Designing a nanobody against a TfoX/Sxy family protein

A binder for this site has to cover greasy side chains that lie among acids and bases, and burying a charge without a partner costs energy. The site is a mostly helical surface of a TfoX/Sxy family protein from Xanthomonadales, and the binder is a nanobody, whose binding loops are CDR1, CDR2 and CDR3. All structures and binding changes here are computed from predicted interfaces, not measured.

Target sequence: MTQGRASKTNLASEYVAYIADQLSAHREVQVKRFFGGVALLANNIQFAIIMKDTLYFCVHPDNRQHYLDRGMGPFTYQTAKGTVSVQRYYEVPADILEDSEILASWMDIAMVDARQ

Starting nanobody: QVQLVESGGGLVQAGGSLRLSCAASGATFSDLIMTWFRQAPGKEREFVAAVSVDGGMTTYLPSVKGRFTISRDNAKNTVYLQMSSLKPEDTAVYYCGGLNIYAVEDPSDIDYWGQGTQVTVSS

Folding the sequences together gives this model.
Amino acid sequence: MTQGRASKTNLASEYVAYIADQLSAHREVQVKRFFGGVALLANNIQFAIIMKDTLYFCVHPDNRQHYLDRGMGPFTYQTAKGTVSVQRYYEVPADILEDSEILASWMDIAMVDARQ
Amino acid sequence: QVQLVESGGGLVQAGGSLRLSCAASGATFSDLIMTWFRQAPGKEREFVAAVSVDGGMTTYLPSVKGRFTISRDNAKNTVYLQMSSLKPEDTAVYYCGGLNIYAVEDPSDIDYWGQGTQVTVSS
């Protein structure tokens, strides 16, 4: 249990708690540290990450176009040698986040993609 | 209570195409993630494709990506599998499956299965 809500993403951040609660209505979700944010797991499958209050779902390389067609991109971070793109995790569109049935459905597809 | 019925299977030459259909009754189809699985003789049933409840997200077994297309028509309570560039190794019984997004049981289990339709690809 951390008190670091103001400075860094932690397991108890308000955004993380909100997303985890929303997804947990569909399937039990575990929250674990993942670099500068958190990973979300269901059935021991890491299907998502949250970085800087943004939710990304796992996507198989062959299926990225679904996100690209909606104007979504991969999680990126800066290093001394430039920007790194994490191509296995794409931002979930806001309209999907606002529709619990569609979101639940996309979560399950992300779990399938995470297995591959 | 919920019934899934596949159709469209048959014998086809290698390189050919088939379109499978799966009609659902007795359920709210819009609550189901729809899937296709297949089972060749002596093999375990394997995942082929899935489509989200809104049709906006799909995923595929890597060996069929680019050759198979899953789609759904929620007005007709039907899911489709368009298969092209068929190969002898695609020979199997194809099963339609449905996963209810409101099910609270094991999330990896398919809730409803069809009876299957045979697809045979000759060389």
């Amino acid at each position: 249990m951390t008190q670091g809500r103001a400075s860094k993403t932690n397991l108890a951040s308000e955004y993380v708690a909100y997303i985890a609660d929303q997804l947990s209505a569909h399937r039990e979700v575990q929250v674990k540290r993942f670099f500068g944010g958190v990973a979300l797991l269901a059935n021991n499958i890491q299907f998502a990450i949250i970085m800087k209050d943004t939710l990304y779902f796992c996507v198989h390389p062959d299926n990225r176009q679904h996100y690209l067609d909606r104007g979504m991109g991969p999680f990126t971070y800066q290093t001394a040698k430039g920007t790194v793109s994490v191509q296995r995790y794409y931002e979930v569109p806001a309209d999907i986040l606002e529709d619990s049935e569609i979101l639940a459905s996309w979560m399950d597809i992300a779990m399938v993609d995470a297995r591959q | 209570q919920v019934q899934l019925v596949e159709s469209g299977g048959g014998l086809v030459q290698a390189g050919g195409s088939l379109r499978l259909s799966c009609a659902a009754s007795g359920a709210t189809f819009s609550d189901l993630i729809m899937t296709w699985f297949r089972q060749a003789p002596g093999k375990e049933r394997e995942f082929v494709a899935a489509v989200s409840v809104d049709g906006g997200m799909t995923t595929y077994l890597p060996s069929v990506k680019g050759r198979f297309t899953i789609s759904r028509d929620n007005a007709k309570n039907t899911v489709y599998l368009q298969m092209s560039s068929l190969k002898p190794e695609d020979t199997a019984v194809y099963y339609c499956g449905g996963l209810n997004i409101y099910a609270v049981e094991d999330p990896s289990d398919i809730d409803y299965w069809g009876q299957g339709t045979q697809v045979t690809v000759s060389s």

Residues are numbered sequentially along each chain, not by an antibody scheme. At the outset, CDR2 lies against target His66, Tyr67 and the helix bearing Ile102, Trp106 and Ile109, while CDR3 reaches target His26, Arg27 and Glu101. Each variant is built on and compared with the current lead, initially the starting nanobody.

The first variant changes binder Asp106 to Tyr in CDR3, where the aspartate only grazes target Arg27 and Asn43. The edit is expected to help and is carried forward. The tyrosine rests against target Arg27, Ala42, Asn43 and Met111, probably covering surface that the short acid cannot reach. Binder Thr59 and Tyr60 also pick up contacts with target Asn63.

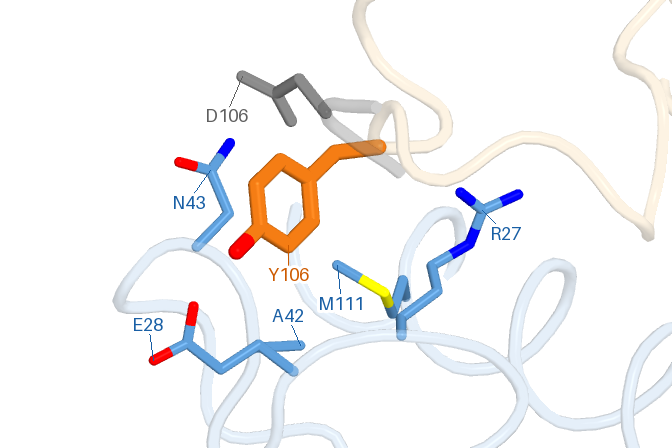
Asp106 to Tyr, with the old binder laid onto the new pose, shows the old side chain in gray, the new in orange, and target residues including Arg27, Asn43 and Met111 in blue. The close-ups each come from a single predicted structure, whose polar contacts are dashed; the text goes by what most predictions agree on, which may be fewer bonds.

Changing binder Tyr106 to Glu replaces that ring and its packing with a longer acid. This is expected to hurt, so tyrosine stays. The glutamate touches target Asn43 and forms a salt bridge with Arg115, but the charge pair apparently does not repay the lost packing.

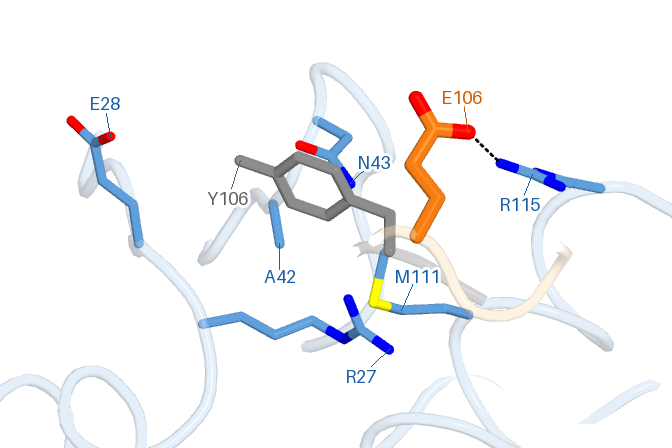
Tyr106 to Glu is shown with target Arg27, Asn43, Met111 and Arg115.

The next variant pairs Asp54 to Leu in CDR2 with Ser108 to Gly in CDR3. The aspartate lies against target Ile102, and the serine hydrogen-bonds to target Arg115. Together the edits are expected to hurt badly, and both are dropped. No reliable bound structure emerges, and neither edit can be singled out.

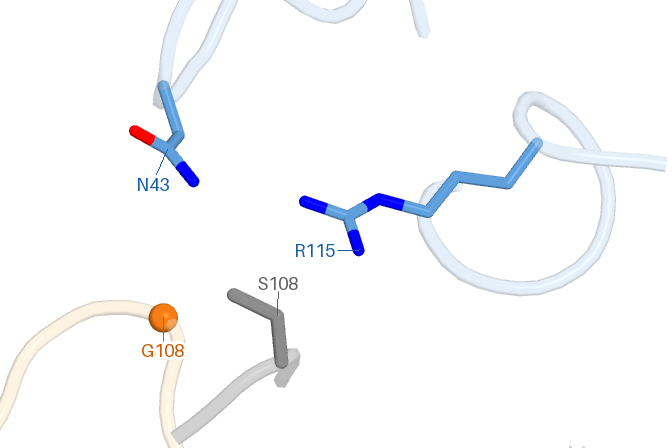
Ser108 to Gly is overlaid on the earlier pose beside target Asn43 and Arg115.

Binder Ala103 to Ser alters a CDR3 residue whose backbone hydrogen-bonds to target Arg27. Expected to help, the serine joins the current lead. It makes the same backbone bond, so the contacts do not explain the gain.

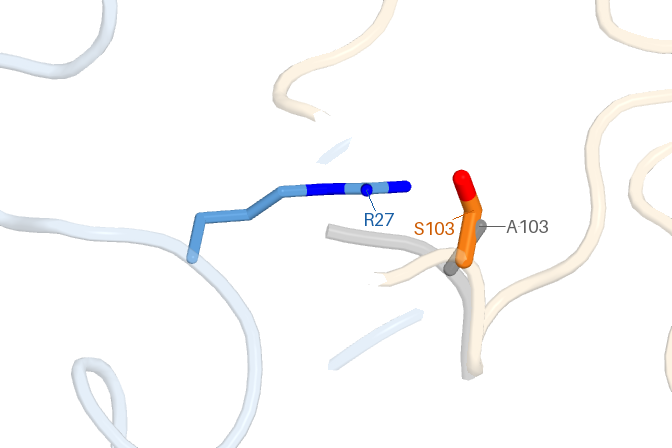
Ala103 to Ser appears beside target Arg27.

In CDR2, Met57 to Ala shortens a side chain nestled among target His66, Tyr67, Trp106 and Ile109. The edit is expected to hurt greatly and is discarded. Alanine reaches only Trp106 and Ile109, and the neighboring binder residues lose their backbone bonds to His66. The methionine probably both fills this hydrophobic patch and steadies the loop.

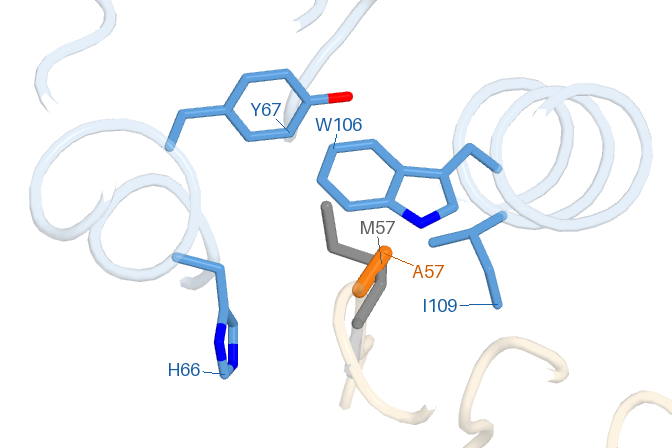
Met57 to Ala is shown among target His66, Tyr67, Trp106 and Ile109.

Binder Ile101 to Ser edits a CDR3 residue that presses against target Glu101 and Ser105 while its backbone bonds to His26. Serine is expected to hurt severely and is not kept. The complex cannot be modelled with confidence, perhaps because a small polar group leaves the loop without an anchor.

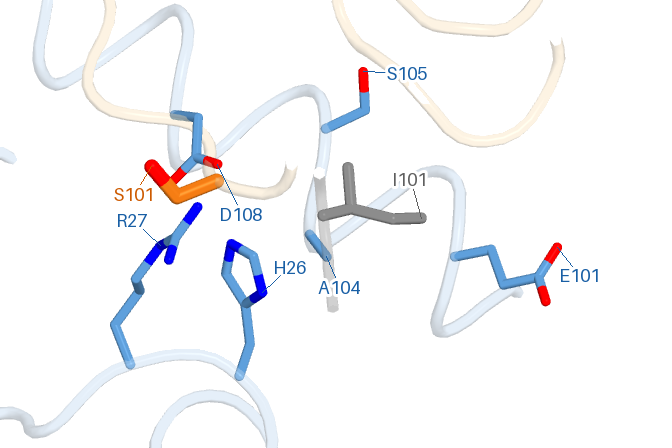
Ile101 to Ser is overlaid on the earlier pose near target His26, Glu101 and Ser105.

With binder Ile101 to Leu, the residue making those contacts keeps its size and greasiness but branches one carbon farther out. This too is expected to hurt badly, and isoleucine remains. The binder's placement is again uncertain, which suggests that shape matters here as well as hydrophobicity.

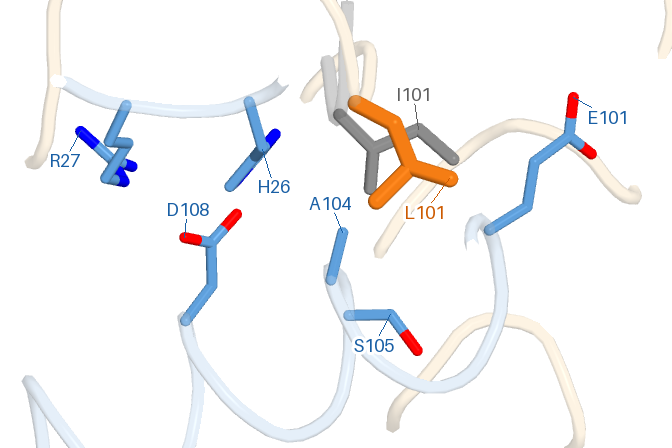
Ile101 to Leu appears with target His26, Glu101, Ala104 and Ser105.

Nearby in CDR3, Leu99 to Ser replaces a side chain that leans on target Asp108. The current lead stands, as the edit is expected to hurt considerably. There is no dependable structure to inspect, but the leucine's bulk may support the loop or the interface.

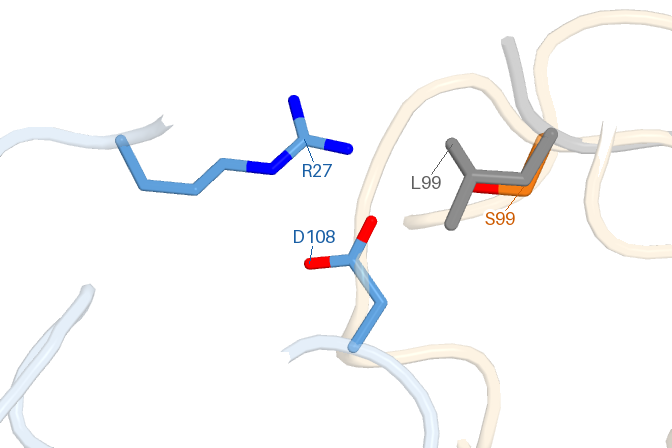
Leu99 to Ser is overlaid on the earlier pose near target Arg27 and Asp108.

Another CDR3 variant combines Tyr102 to Phe with Tyr106 to Asp. The first tyrosine touches and hydrogen-bonds to target Glu101, and the second covers target Arg27, Ala42, Asn43 and Met111. The pair is expected to hurt greatly and is set aside. Phenylalanine only brushes target His26 and Glu101, while aspartate forms a salt bridge with Arg115. Undoing the earlier gain at binder position 106 probably contributes, though each edit's share is unknown.

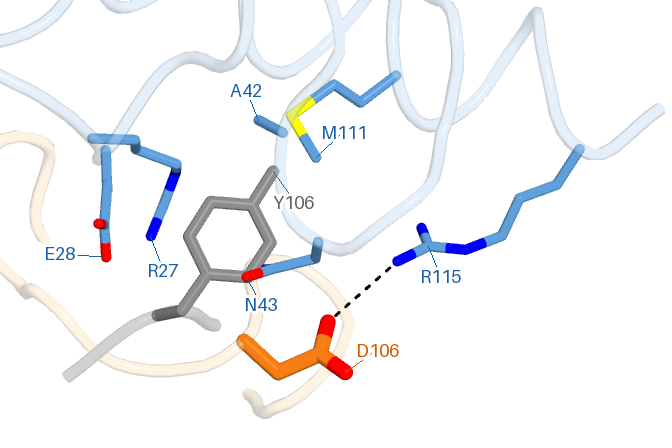
Tyr106 to Asp is shown with target Arg27, Asn43, Met111 and Arg115.

On its own, binder Tyr102 to Leu removes both the ring and the hydroxyl that meet target Glu101. It is expected to hurt badly, so the current lead is unchanged. The prediction settles on no clear arrangement, and a purely greasy side chain may be a poor neighbor for that acid.

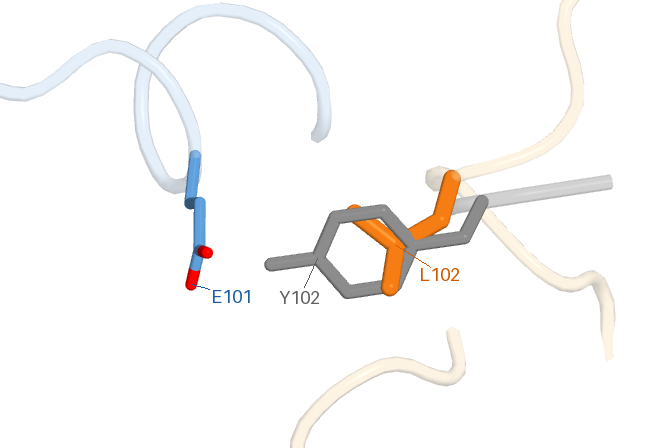
Tyr102 to Leu appears beside target Glu101.

Back in CDR2, Gly56 to Ser adds a side chain where the backbone bonds to target His66. This edit is expected to help and enters the current lead. Serine keeps that bond and adds a hydrogen bond to target Trp106, the likely source of the gain.

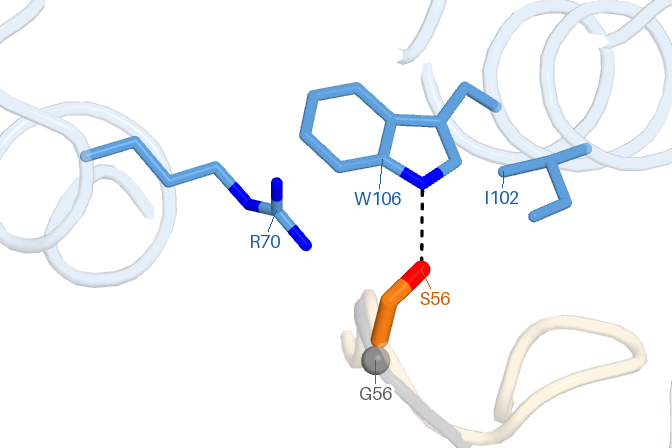
Gly56 to Ser is shown with target Arg70, Ile102 and Trp106.

Binder Met57 to Phe puts a ring where methionine contacts target His66, Tyr67, Trp106 and Ile109. Methionine is retained, because the ring is expected to hurt severely. No trustworthy complex results, possibly because a rigid ring cannot follow a space that a flexible chain fits.

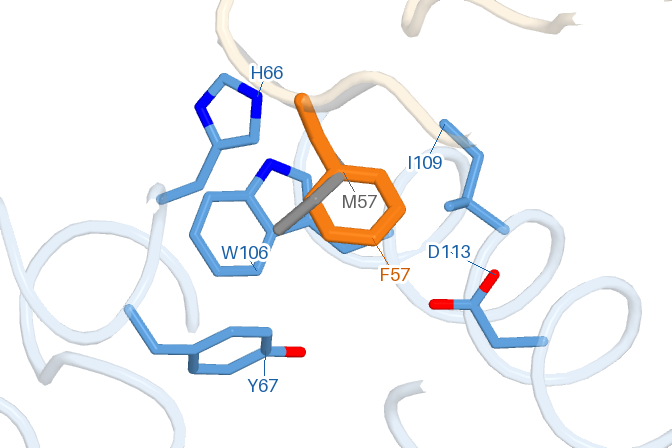
Met57 to Phe is overlaid on the earlier pose among target His66, Tyr67, Trp106 and Ile109.

Binder Ile101 to Arg brings a positive charge to the position lying against target Glu101 and Ser105. It is expected to hurt greatly and goes no further. As with serine and leucine, the binder cannot be placed reliably, so an opposite charge seems no substitute for isoleucine's shape.

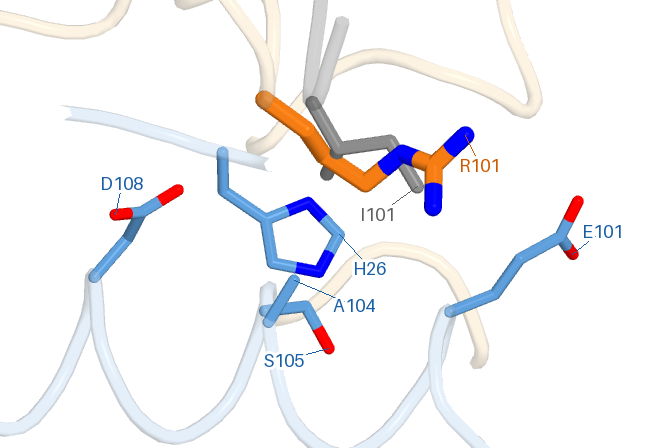
Ile101 to Arg appears with target His26, Glu101, Ser105 and Asp108.

Changing binder Ser56 to Phe trades the hydroxyl that bonds to target Trp106 for a large ring. The trade is expected to hurt badly, and serine stays. Phenylalanine contacts target His66, Arg70 and Trp106, and binder Asp54 gains a bond to that tryptophan, but binder Thr58 loses its backbone bond to His66. The added bulk may shift the loop, so more contact need not mean a better fit.

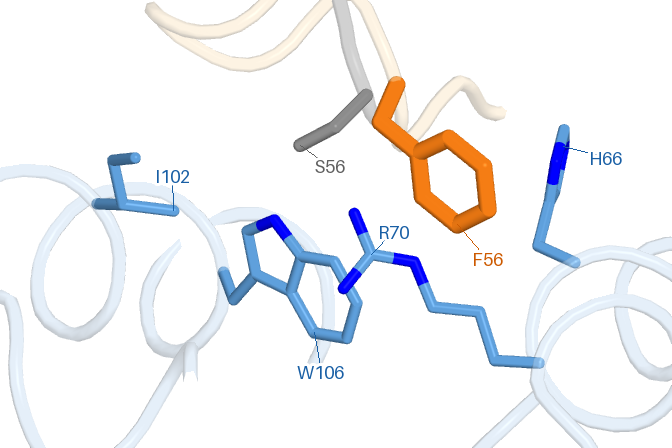
Ser56 to Phe is shown with target His66, Arg70, Ile102 and Trp106.

Binder Met57 to Tyr offers a ring with a polar tip to methionine's partners, target His66, Tyr67, Trp106 and Ile109. This is expected to hurt severely and is left behind. The bound arrangement is uncertain, as with phenylalanine, which fits a space too tight for a ring.

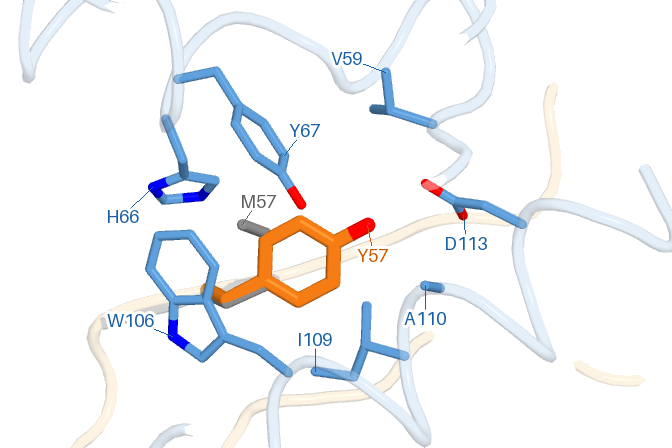
Met57 to Tyr is overlaid on the earlier pose among target His66, Tyr67, Trp106 and Ile109.

Ile33 to Val in CDR1 comes together with Tyr102 to Gln in CDR3. The isoleucine touches target Ser105 and Asp108, and the tyrosine rests on and bonds to target Glu101. The combination is expected to help, and both edits are kept. Valine retains only the Ser105 contact, and glutamine hardly reaches Glu101. Elsewhere, binder Phe47, Leu99 and Ile101 gain packing against target Gln116, Asp108 and His26 respectively, while binder Tyr106 and Pro107 lose it against target Met111 and Asp108. The interface may be settling differently as a whole, and neither edit can take the credit alone.

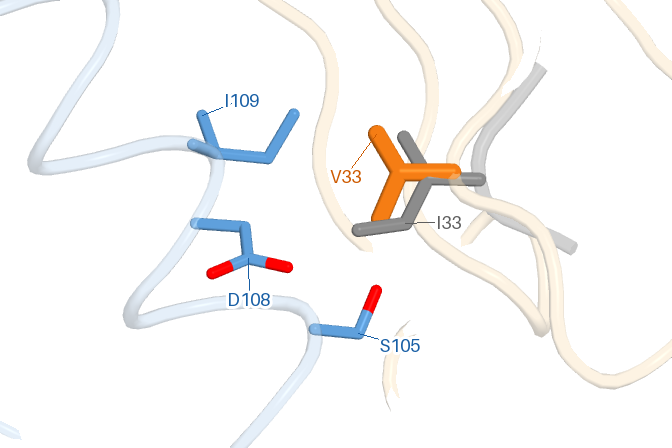
Ile33 to Val appears with target Ser105, Asp108 and Ile109.

In CDR2, Val53 to Thr swaps a methyl for a hydroxyl on a residue that touches target Ser105 and bonds to it through the backbone. The swap is expected to hurt greatly, so valine stays. Threonine still touches Ser105, but a side-chain hydrogen bond replaces the backbone one. That bond may not repay the cost of taking a hydroxyl out of water.

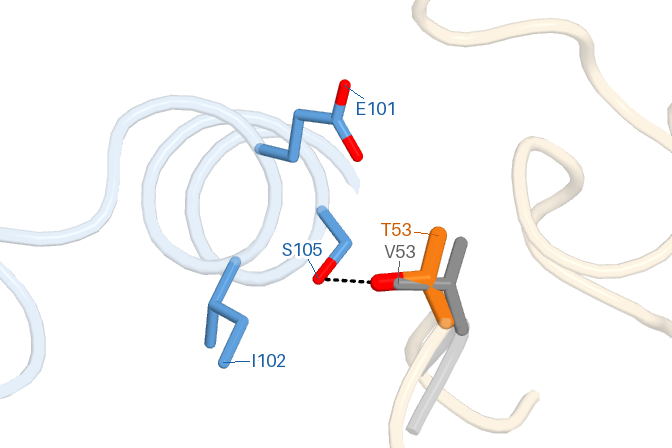
Val53 to Thr is shown with target Glu101, Ile102 and Ser105.

The best design carries Ile33 to Val, Gly56 to Ser, Tyr102 to Gln, Ala103 to Ser and Asp106 to Tyr. Together these edits are expected to help greatly relative to the start, and the interface is predicted with confidence.

Final nanobody: QVQLVESGGGLVQAGGSLRLSCAASGATFSDLVMTWFRQAPGKEREFVAAVSVDGSMTTYLPSVKGRFTISRDNAKNTVYLQMSSLKPEDTAVYYCGGLNIQSVEYPSDIDYWGQGTQVTVSS

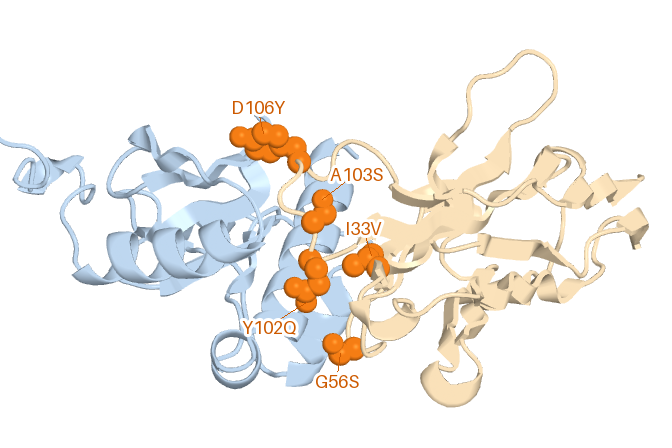
The final complex shows the target in pale blue and the binder in pale orange, with side chains that differ from the start as orange spheres.

Against this target, the predictions favor two closely fitted hydrophobic anchors on the binder: flexible Met57 among target His66, Tyr67, Trp106 and Ile109, and branched Ile101 against target His26, Glu101, Ala104 and Ser105. Around them, they favor nonpolar Val53 and Leu99, a small hydrogen-bonding side chain at binder position 56, and tyrosine over an acid at 106. Binder Ser103 is preferred without a clear structural reason, and Val33 and Gln102 are supported only as a pair. They argue against rings at binder positions 56 and 57, shrinking or reshaping either anchor, leucine at 102, and giving up packing for a salt bridge to target Arg115.